The target was a thioesterase domain-containing protein from Rhodococcus.

Target sequence: MSTDGRTVVDSKRGELPLESDAPYGCEDDEAWREWANNLTASKELGLVCRHIDSGTACFALPDSKMAVNPNGASHGGLVAAAIDQAMGIVSVTVMPDLMVCVTSTLNLQYHLPSYFPLSIEARVARSGRALIFVDVEVKDCEQNICVRGQGTMVPRRVVTT

Starting minibinder: MEEVLEKLKEAAEKLDLTFEDLIALLEEYKEYIDEDDFEILKDKLKEQAENGQLNPAIKYNFIKDIAIAVGDPEEAFEIFN

Folding the sequences together gives this model.
């Protein structure tokens, strides 16, 4: 753990991910979408931010490089990873400069099989001093709600390295 | 503050806590918790109970979130790892 900031995200366990800083304070949707879409996890998941504003974000998950079940439904763990990424991204939009978040809890209800393409809508339900509560809905192209999610995110100060 | 975190850790290890027990625990530490954080924790617990998801892991993580909200997130993560 670095001593240069206040509270810090622990240093990597053998590696540090190289991420660009979020465009804190920018009101331009395009700048935020560009940041969100260039994150390593977003690229690996195929998660595409379509709209992002303070406290809300919408994503497409049109396909994944990971295998689906033989019936064509997405793997539940893959969708969970995309949800976690979406919750992290939307949480940053309500944080001050030099803050990122970590997931404290992720709670999901799988209602229906998730057939690609999927849309993910993430919304900050409430933001406090130590916690950010995020709601997520995952829908298929027929607008069926396939997964509902709730996450508790914890702001952490970025340490300069 | 360390005494508070240790008491919360002990509570988190109990397997038979009810919804009412967890609400009472949250209320016990209300004076240490920002108002918005308190409402987050309260609403989250109610939603998890309504979804039928108050299993032992969820209860443990709820108490961990109380510990995060009470004080130093770094110390809470250390104690609850």
């Amino acid at each position: 753990m670095s001593t240069d900031g206040r509270t810090v995200v622990d240093s990597k366990r053998g590696e540090l991910p190289l991420e660009s800083d979020a465009p804190y304070g920018c009101e331009d949707d395009e700048a935020w979408r560009e940041w969100a879409n260039n994150l390593t996890a977003s690229k690996e998941l195929g998660l595409v931010c379509r709209h992002i504003d303070s406290g809300t974000a919408c994503f497409a998950l049109p396909d994944s490089k990971m295998a689906v079940n033989p019936n064509g439904a997405s793997h539940g763990g893959l969708v969970a990873a995309a949800i976690d990424q979406a919750m992290g991204i939307v949480s940053v939009t309500v944080m001050p400069d030099l803050m990122v978040c970590v997931t404290s809890t992720l709670n999901l209800q799988y209602h229906l099989p998730s057939y690609f393409p999927l849309s993910i809508e993430a919304r900050v339900a409430r933001s406090g001093r130590a916690l950010i509560f995020v709601d997520v809905e995952v829908k298929d192209c027929e607008q069926n709600i396939c997964v509902r999610g709730q996450g508790t995110m914890v702001p952490r100060r970025v340490v300069t390295t | 503050m360390e005494e508070v975190l240790e008491k919360l850790k002990e509570a988190a290890e109990k397997l038979d806590l009810t919804f009412e027990d967890l609400i009472a625990l949250l209320e016990e530490y209300k004076e240490y918790i920002d108002e918005d954080d308190f409402e987050i924790l309260k609403d989250k617990l109610k939603e998890q109970a309504e979804n039928g998801q108050l299993n032992p892991a969820i209860k443990y993580n709820f108490i961990k979130d109380i510990a995060i909200a009470v004080g130093d997130p770094e110390e809470a993560f250390e104690i609850f790892n």

All structures were predicted, and each outcome came from scoring the modelled interface rather than from measurement.

The first mutant, Ile40Thr with Glu47Met, was a poorer predicted binder than the starting baseline. In binder helix 3, Ile40 had rested against target Arg126, Ser127, Leu131 and Phe133, while Glu47 had sat near the like-charged target Asp135. The mutant could not be placed reliably, so a poor match between polar threonine and that partly hydrophobic patch remained conjecture.

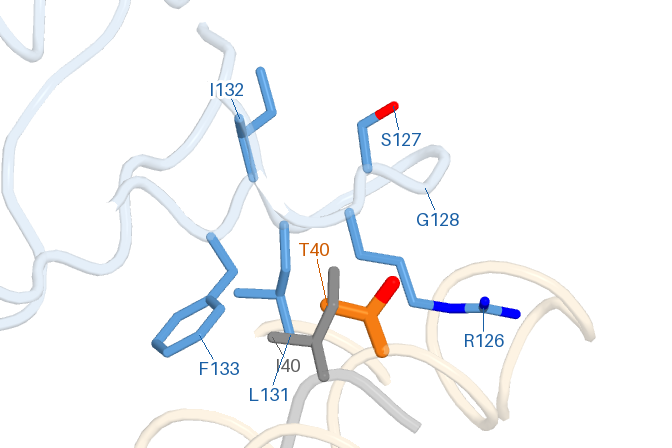
Ile40Thr beside target Arg126, Leu131 and Phe133, with the old side chain gray, the new one orange and target residues blue. Dashes in these pictures mark polar contacts in a single prediction; a bond that most other predictions lack is treated as absent in the text.

Ile40Asn, Glu47Tyr and Asp65Thr together were predicted to be deleterious. They altered the same helix 3 sites plus Asp65 in helix 4, which had hydrogen-bonded to target Ser104. No trustworthy binding geometry emerged, and the cost could not be assigned to one substitution.

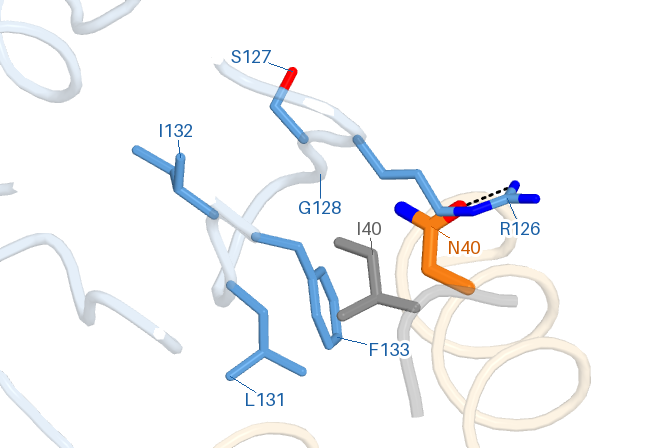
Ile40Asn with target Arg126, Ser127, Leu131 and Phe133.

Ile40Gln alone was predicted to be neutral and was not kept. Glutamine left target Leu131 but stayed against Arg126, Ser127 and Phe133, adding a hydrogen bond to the Ser127 backbone. Its methylenes and amide may have traded some packing for polar bonding, so position 40 did not strictly require a hydrophobic residue.

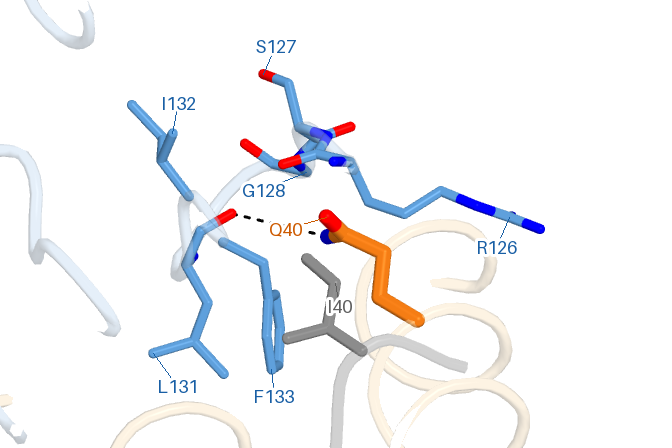
Ile40Gln with target Arg126, Ser127 and Phe133.

Ile58Met with Phe77Trp was about level with the baseline by the score, and was set aside. In helix 4, methionine settled against target Asn107, which isoleucine had only grazed. In helix 5, tryptophan lost the contact phenylalanine had made with target Val102, and binder Lys64 lost its bond to the target Ser104 backbone. Gains and losses may have cancelled.

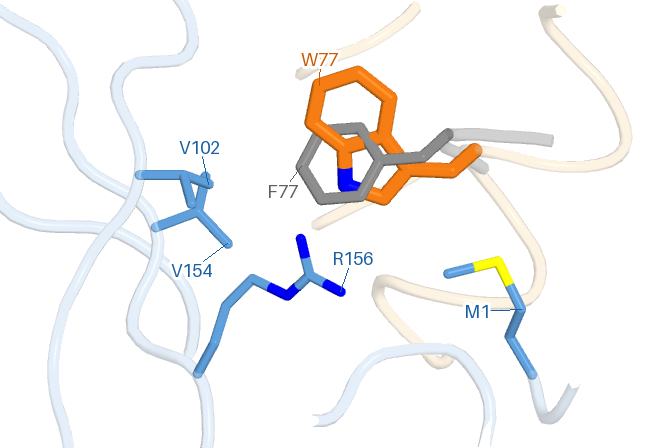
Phe77Trp with target Val102, Val154 and Arg156.

Ile40Val with Glu47Val was predicted to be harmless, leaving the baseline unchanged. The shorter Val40 kept target Arg126, Ser127 and Leu131 but no longer reached Phe133. Val47 met that ring instead and removed the negative charge near target Asp135, which plausibly compensated.

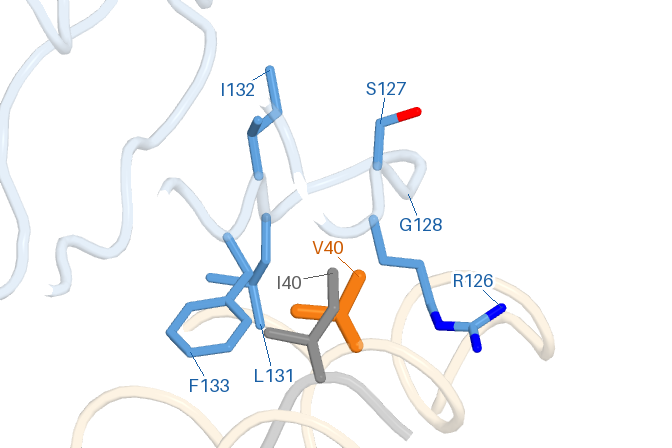
Ile40Val with target Arg126, Ser127, Leu131 and Phe133.

Phe38Tyr with Lys44Glu was superior by the score and became the baseline. Both lay in helix 3, where neither aromatic residue at 38 made lasting contact with the target. Lys44 had hydrogen-bonded to target Thr105 and Thr152; glutamate gave up those bonds, stayed against target Phe133 and formed a salt bridge with target Arg126. Binder Glu47 also paired with that arginine as Asp36 let go. Better charge matching was a plausible cause, although neither substitution was tested alone.

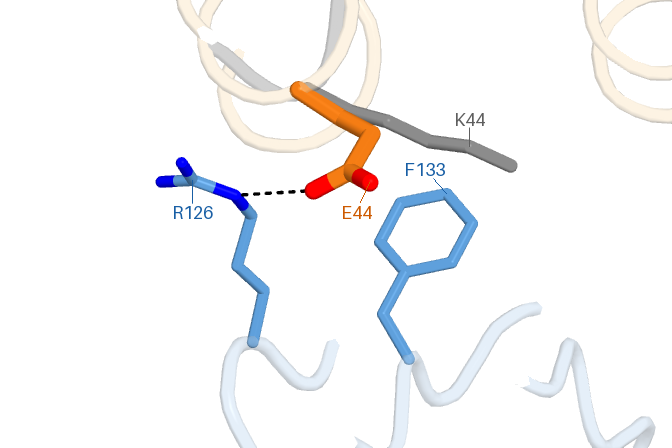
Lys44Glu with target Arg126 and Phe133, the old binder overlaid on the new pose.

Asp37Asn, Ile58Val and Lys64Tyr gave a much poorer predicted binder. In helix 3, Asn37 preserved hydrogen bonds to the backbone of target loop residues Arg129 and Ala130, though it lost packing against Arg129. In helix 4, Val58 fell out of reach of target Asn107, and Tyr64 merely brushed target Ser104, whose backbone and side chain lysine had bonded. Binder Phe77 also lifted off target Val102, Ser104 and Val154, suggesting that this side of the interface had loosened.

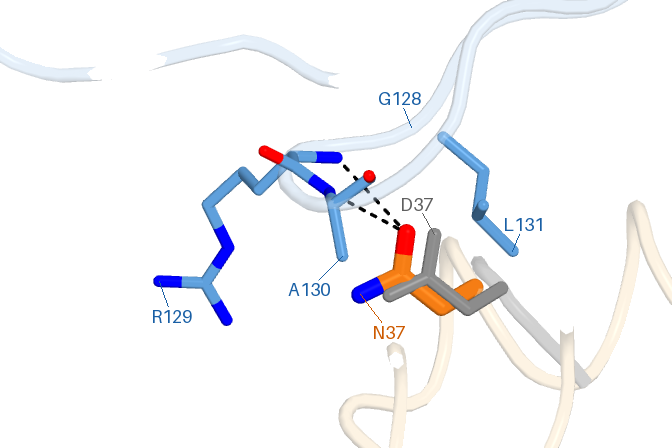
Asp37Asn with target Gly128, Arg129, Ala130 and Leu131.

The mutant carrying Asp34Glu, Ile40Tyr and Asp43Glu was far less likely to bind, by the model. In the baseline, binder loop residue Asp34 had leaned on target Arg129, and Asp43 in helix 3 had formed a salt bridge with target Arg126. Tyrosine might have been too bulky for the site Ile40 occupied, but the modelled complex was too uncertain to show this.

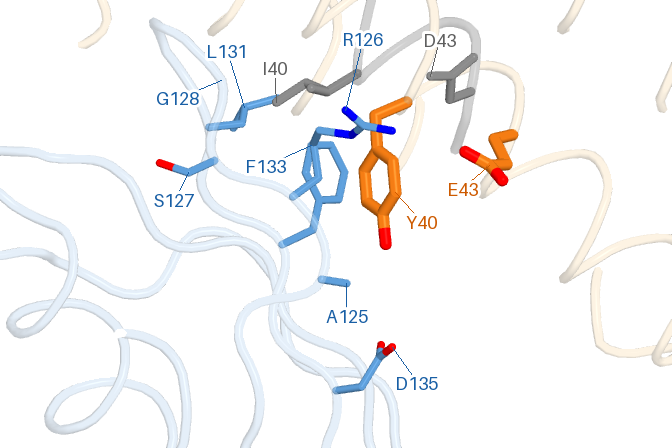
Ile40Tyr and Asp43Glu with target Arg126, Leu131, Phe133 and Asp135.

Tyr29Phe was predicted to be neutral, and the baseline stood. This helix 2 position had no stable target contact with or without its hydroxyl, consistent with the outcome.

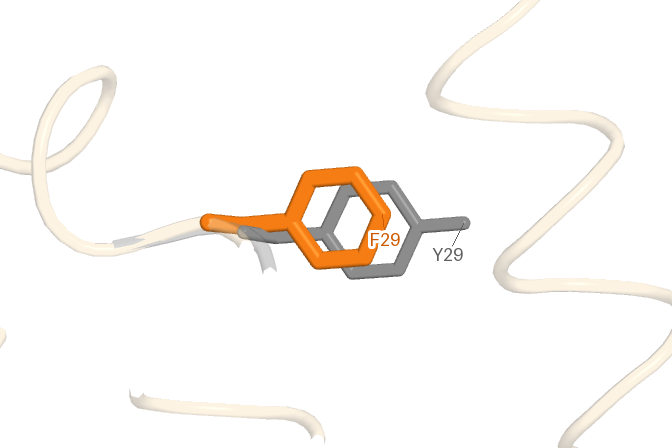
Tyr29Phe, with no target residue near enough to draw.

Lys46Glu was inferior by the score and was dropped. It reversed a charge on helix 3, but neither side chain engaged the target consistently, so the contacts offered no explanation.

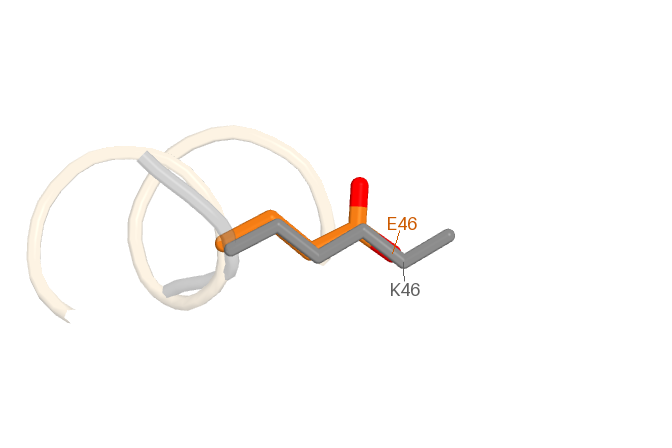
Lys46Glu, the old binder overlaid on the new pose, with no target residue near enough to draw.

Tyr29Phe and Lys46Glu, combined with Gln48Ile in helix 3, were predicted to be beneficial, and all three entered the baseline. None held a target contact, yet binder Glu39, Asp43 and Glu44 gained packing against target Arg126, Phe133 and Thr152, respectively. The salt bridges from binder Glu44 and Glu47 to target Arg126 disappeared, so they were apparently dispensable. Given the single mutants, Ile48 seemed to make the difference in this background, perhaps by changing how helix 3 sat.

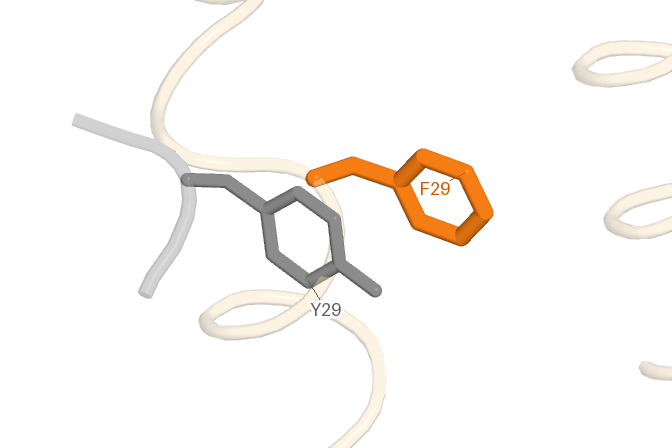
Tyr29Phe in the combined mutant, with no target residue within drawing range.

Ile58Met with Ala69Ile was predicted to be harmful. Met58 again reached target Asn107. Farther along helix 4, Ala69 had bonded through its backbone to target Arg129; isoleucine instead pressed on target Leu131, which binder Leu41 and Ile68 ceased to touch. The larger side chain may have displaced useful packing.

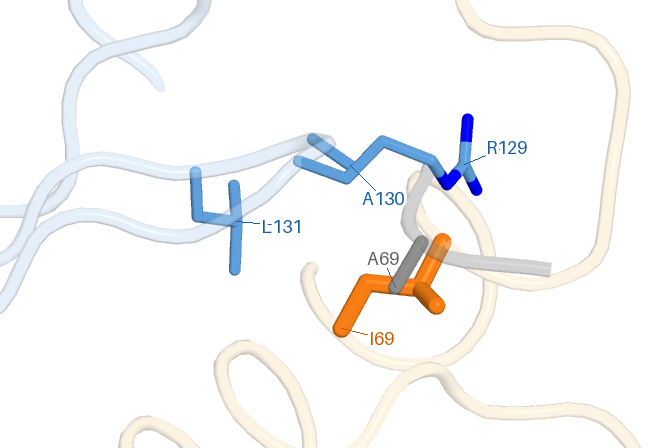
Ala69Ile with target Arg129, Ala130 and Leu131.

Leu15Gly produced a better predicted binder and was carried forward. This binder loop position had no persistent target contact before or after, but binder Gln53 gained a hydrogen bond to the backbone of target Leu108. Glycine's conformational freedom may have let the fold adjust, though the contacts did not reveal how.

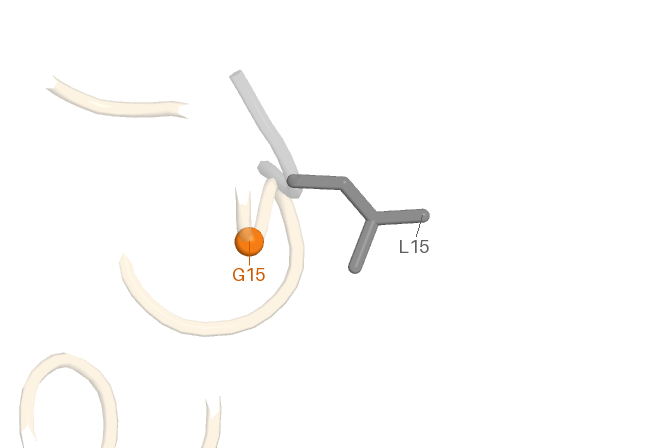
Leu15Gly, with no target residue near enough to draw.

Lys64Glu was far inferior to the new baseline by the score. Lysine had hydrogen-bonded to the target Ser104 backbone, whereas glutamate found no stable partner. The binder shifted, separating its Glu44, Asn51 and Gln53 from target Phe133, Gln109 and Leu108, respectively. A carboxylate cannot replace lysine as a donor to a backbone carbonyl, which probably contributed, along with the charge reversal.

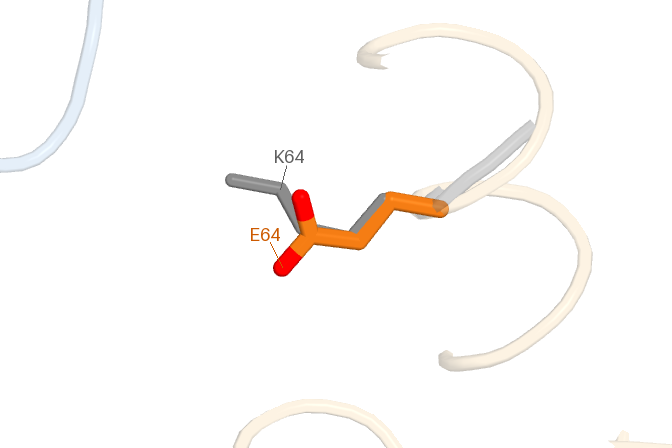
Lys64Glu, the old binder overlaid on the new pose, with no target residue within drawing range.

Asp37Phe, Lys64Leu and Glu74Leu were predicted to be strongly deleterious. Asp37 had bonded to the target backbone at Arg129, Ala130 and Leu131, and Lys64 at Ser104, while Glu74 in helix 5 had only skimmed target Arg156. The model found no dependable placement. The nonpolar replacements could not supply those hydrogen bonds, a likely reason for the decline.

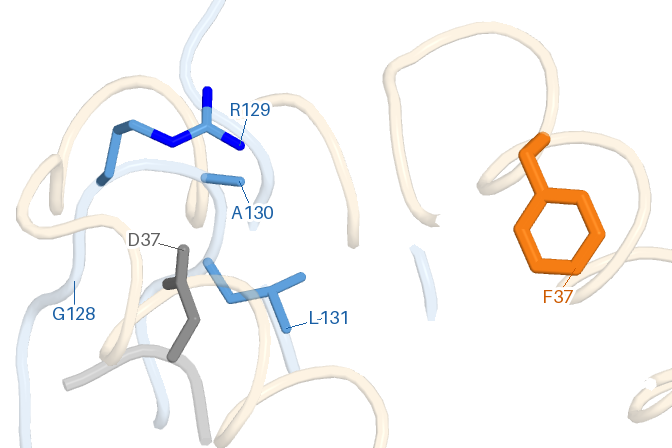
Asp37Phe with target Gly128 through Leu131, the mutant overlaid on the earlier design's pose.

Glu44Trp with Ile68Lys made the design much less likely to bind, by the model. Trp44 kept target Phe133 and extended onto Thr105 and Thr152. In helix 4, Lys68 retained target Val154 but left Leu131 and bonded to Ser104, while binder Lys64 lost its own bond there. Putting a charge on a hydrophobic patch may have been costly, as may the bulk of tryptophan.

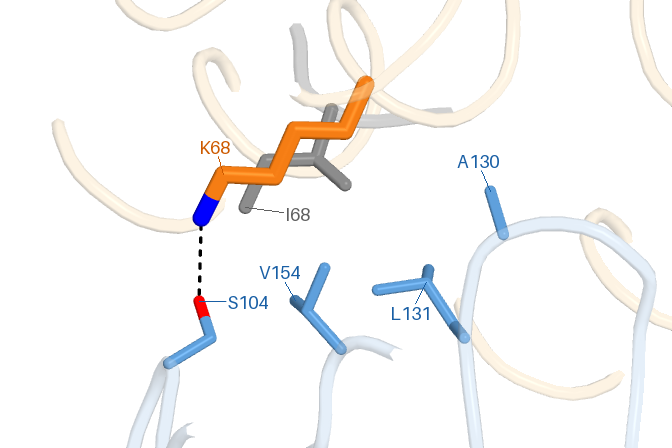
Ile68Lys with target Ser104, Leu131 and Val154.

Glu39Gln, Glu44Leu and Ala69Ile were predicted to be very harmful. In helix 3, Gln39 lost contact with target Arg126, while Leu44 touched both that arginine and target Phe133. Ile69 again exchanged the bond to target Arg129 for contact with Leu131. The binder moved, and its Asp37, Ile40 and Leu41 all lost interactions with target Leu131, again suggesting crowding there.

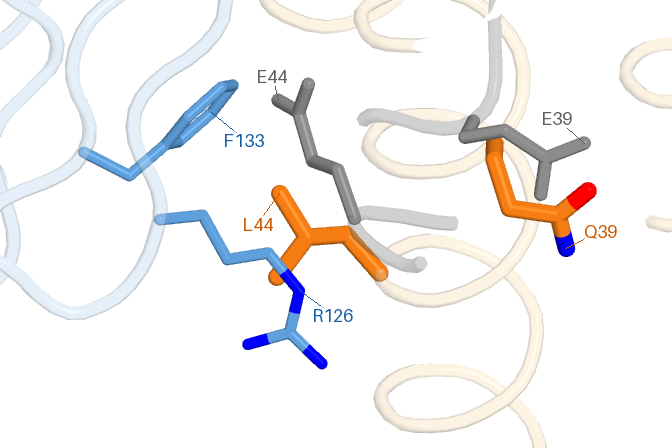
Glu44Leu and Glu39Gln with target Arg126 and Phe133, the old binder overlaid on the new pose.

The best design overall carried Leu15Gly, Tyr29Phe, Phe38Tyr, Lys44Glu, Lys46Glu and Gln48Ile. It was a far better predicted binder than the start, with a confidently modelled interface.

Final sequence: MEEVLEKLKEAAEKGDLTFEDLIALLEEFKEYIDEDDYEILKDELEEIAENGQLNPAIKYNFIKDIAIAVGDPEEAFEIFN

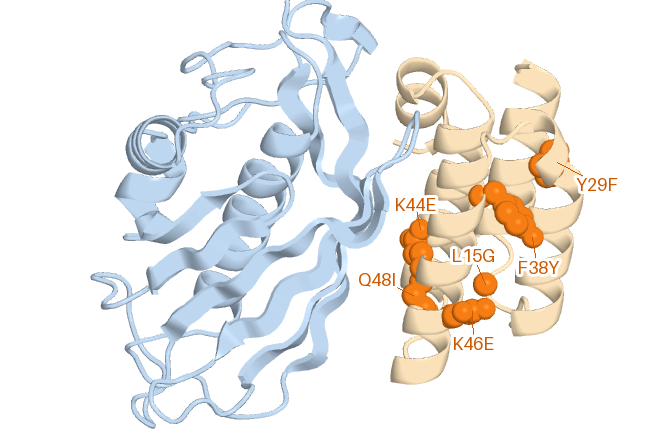
The final complex, with the target pale blue, the binder pale orange and side chains differing from the start as orange spheres.

The predictions favored a binder that covered the target's hydrophobic surface and hydrogen-bonded to the backbone around it. Binder Ile40, Leu41, Ile68, Pro73 and Phe77 covered target Leu131, Phe133, Val154 and Val102. Binder Asp37 held the backbone of the target's Arg129 to Leu131 loop, Lys64 and Asp65 engaged target Ser104, and Gln53 reached target Leu108 and Gln109. An acidic face on helix 3, including Glu39, Asp43 and Glu44, suited the region around target Arg126. Gains also came from binder positions without direct contacts, notably Gly15 and, in combination, Ile48.

The predictions most clearly disfavored glutamate in place of binder Lys64. Position 40 tolerated glutamine, or valine alongside Val47, whereas mutants with threonine, asparagine or tyrosine there fared worse. Those three residues, isoleucine at 69, lysine at 68, hydrophobic residues at 44 or 64, and replacements of Asp37 all looked best avoided, with the caution that each was tested only alongside other substitutions.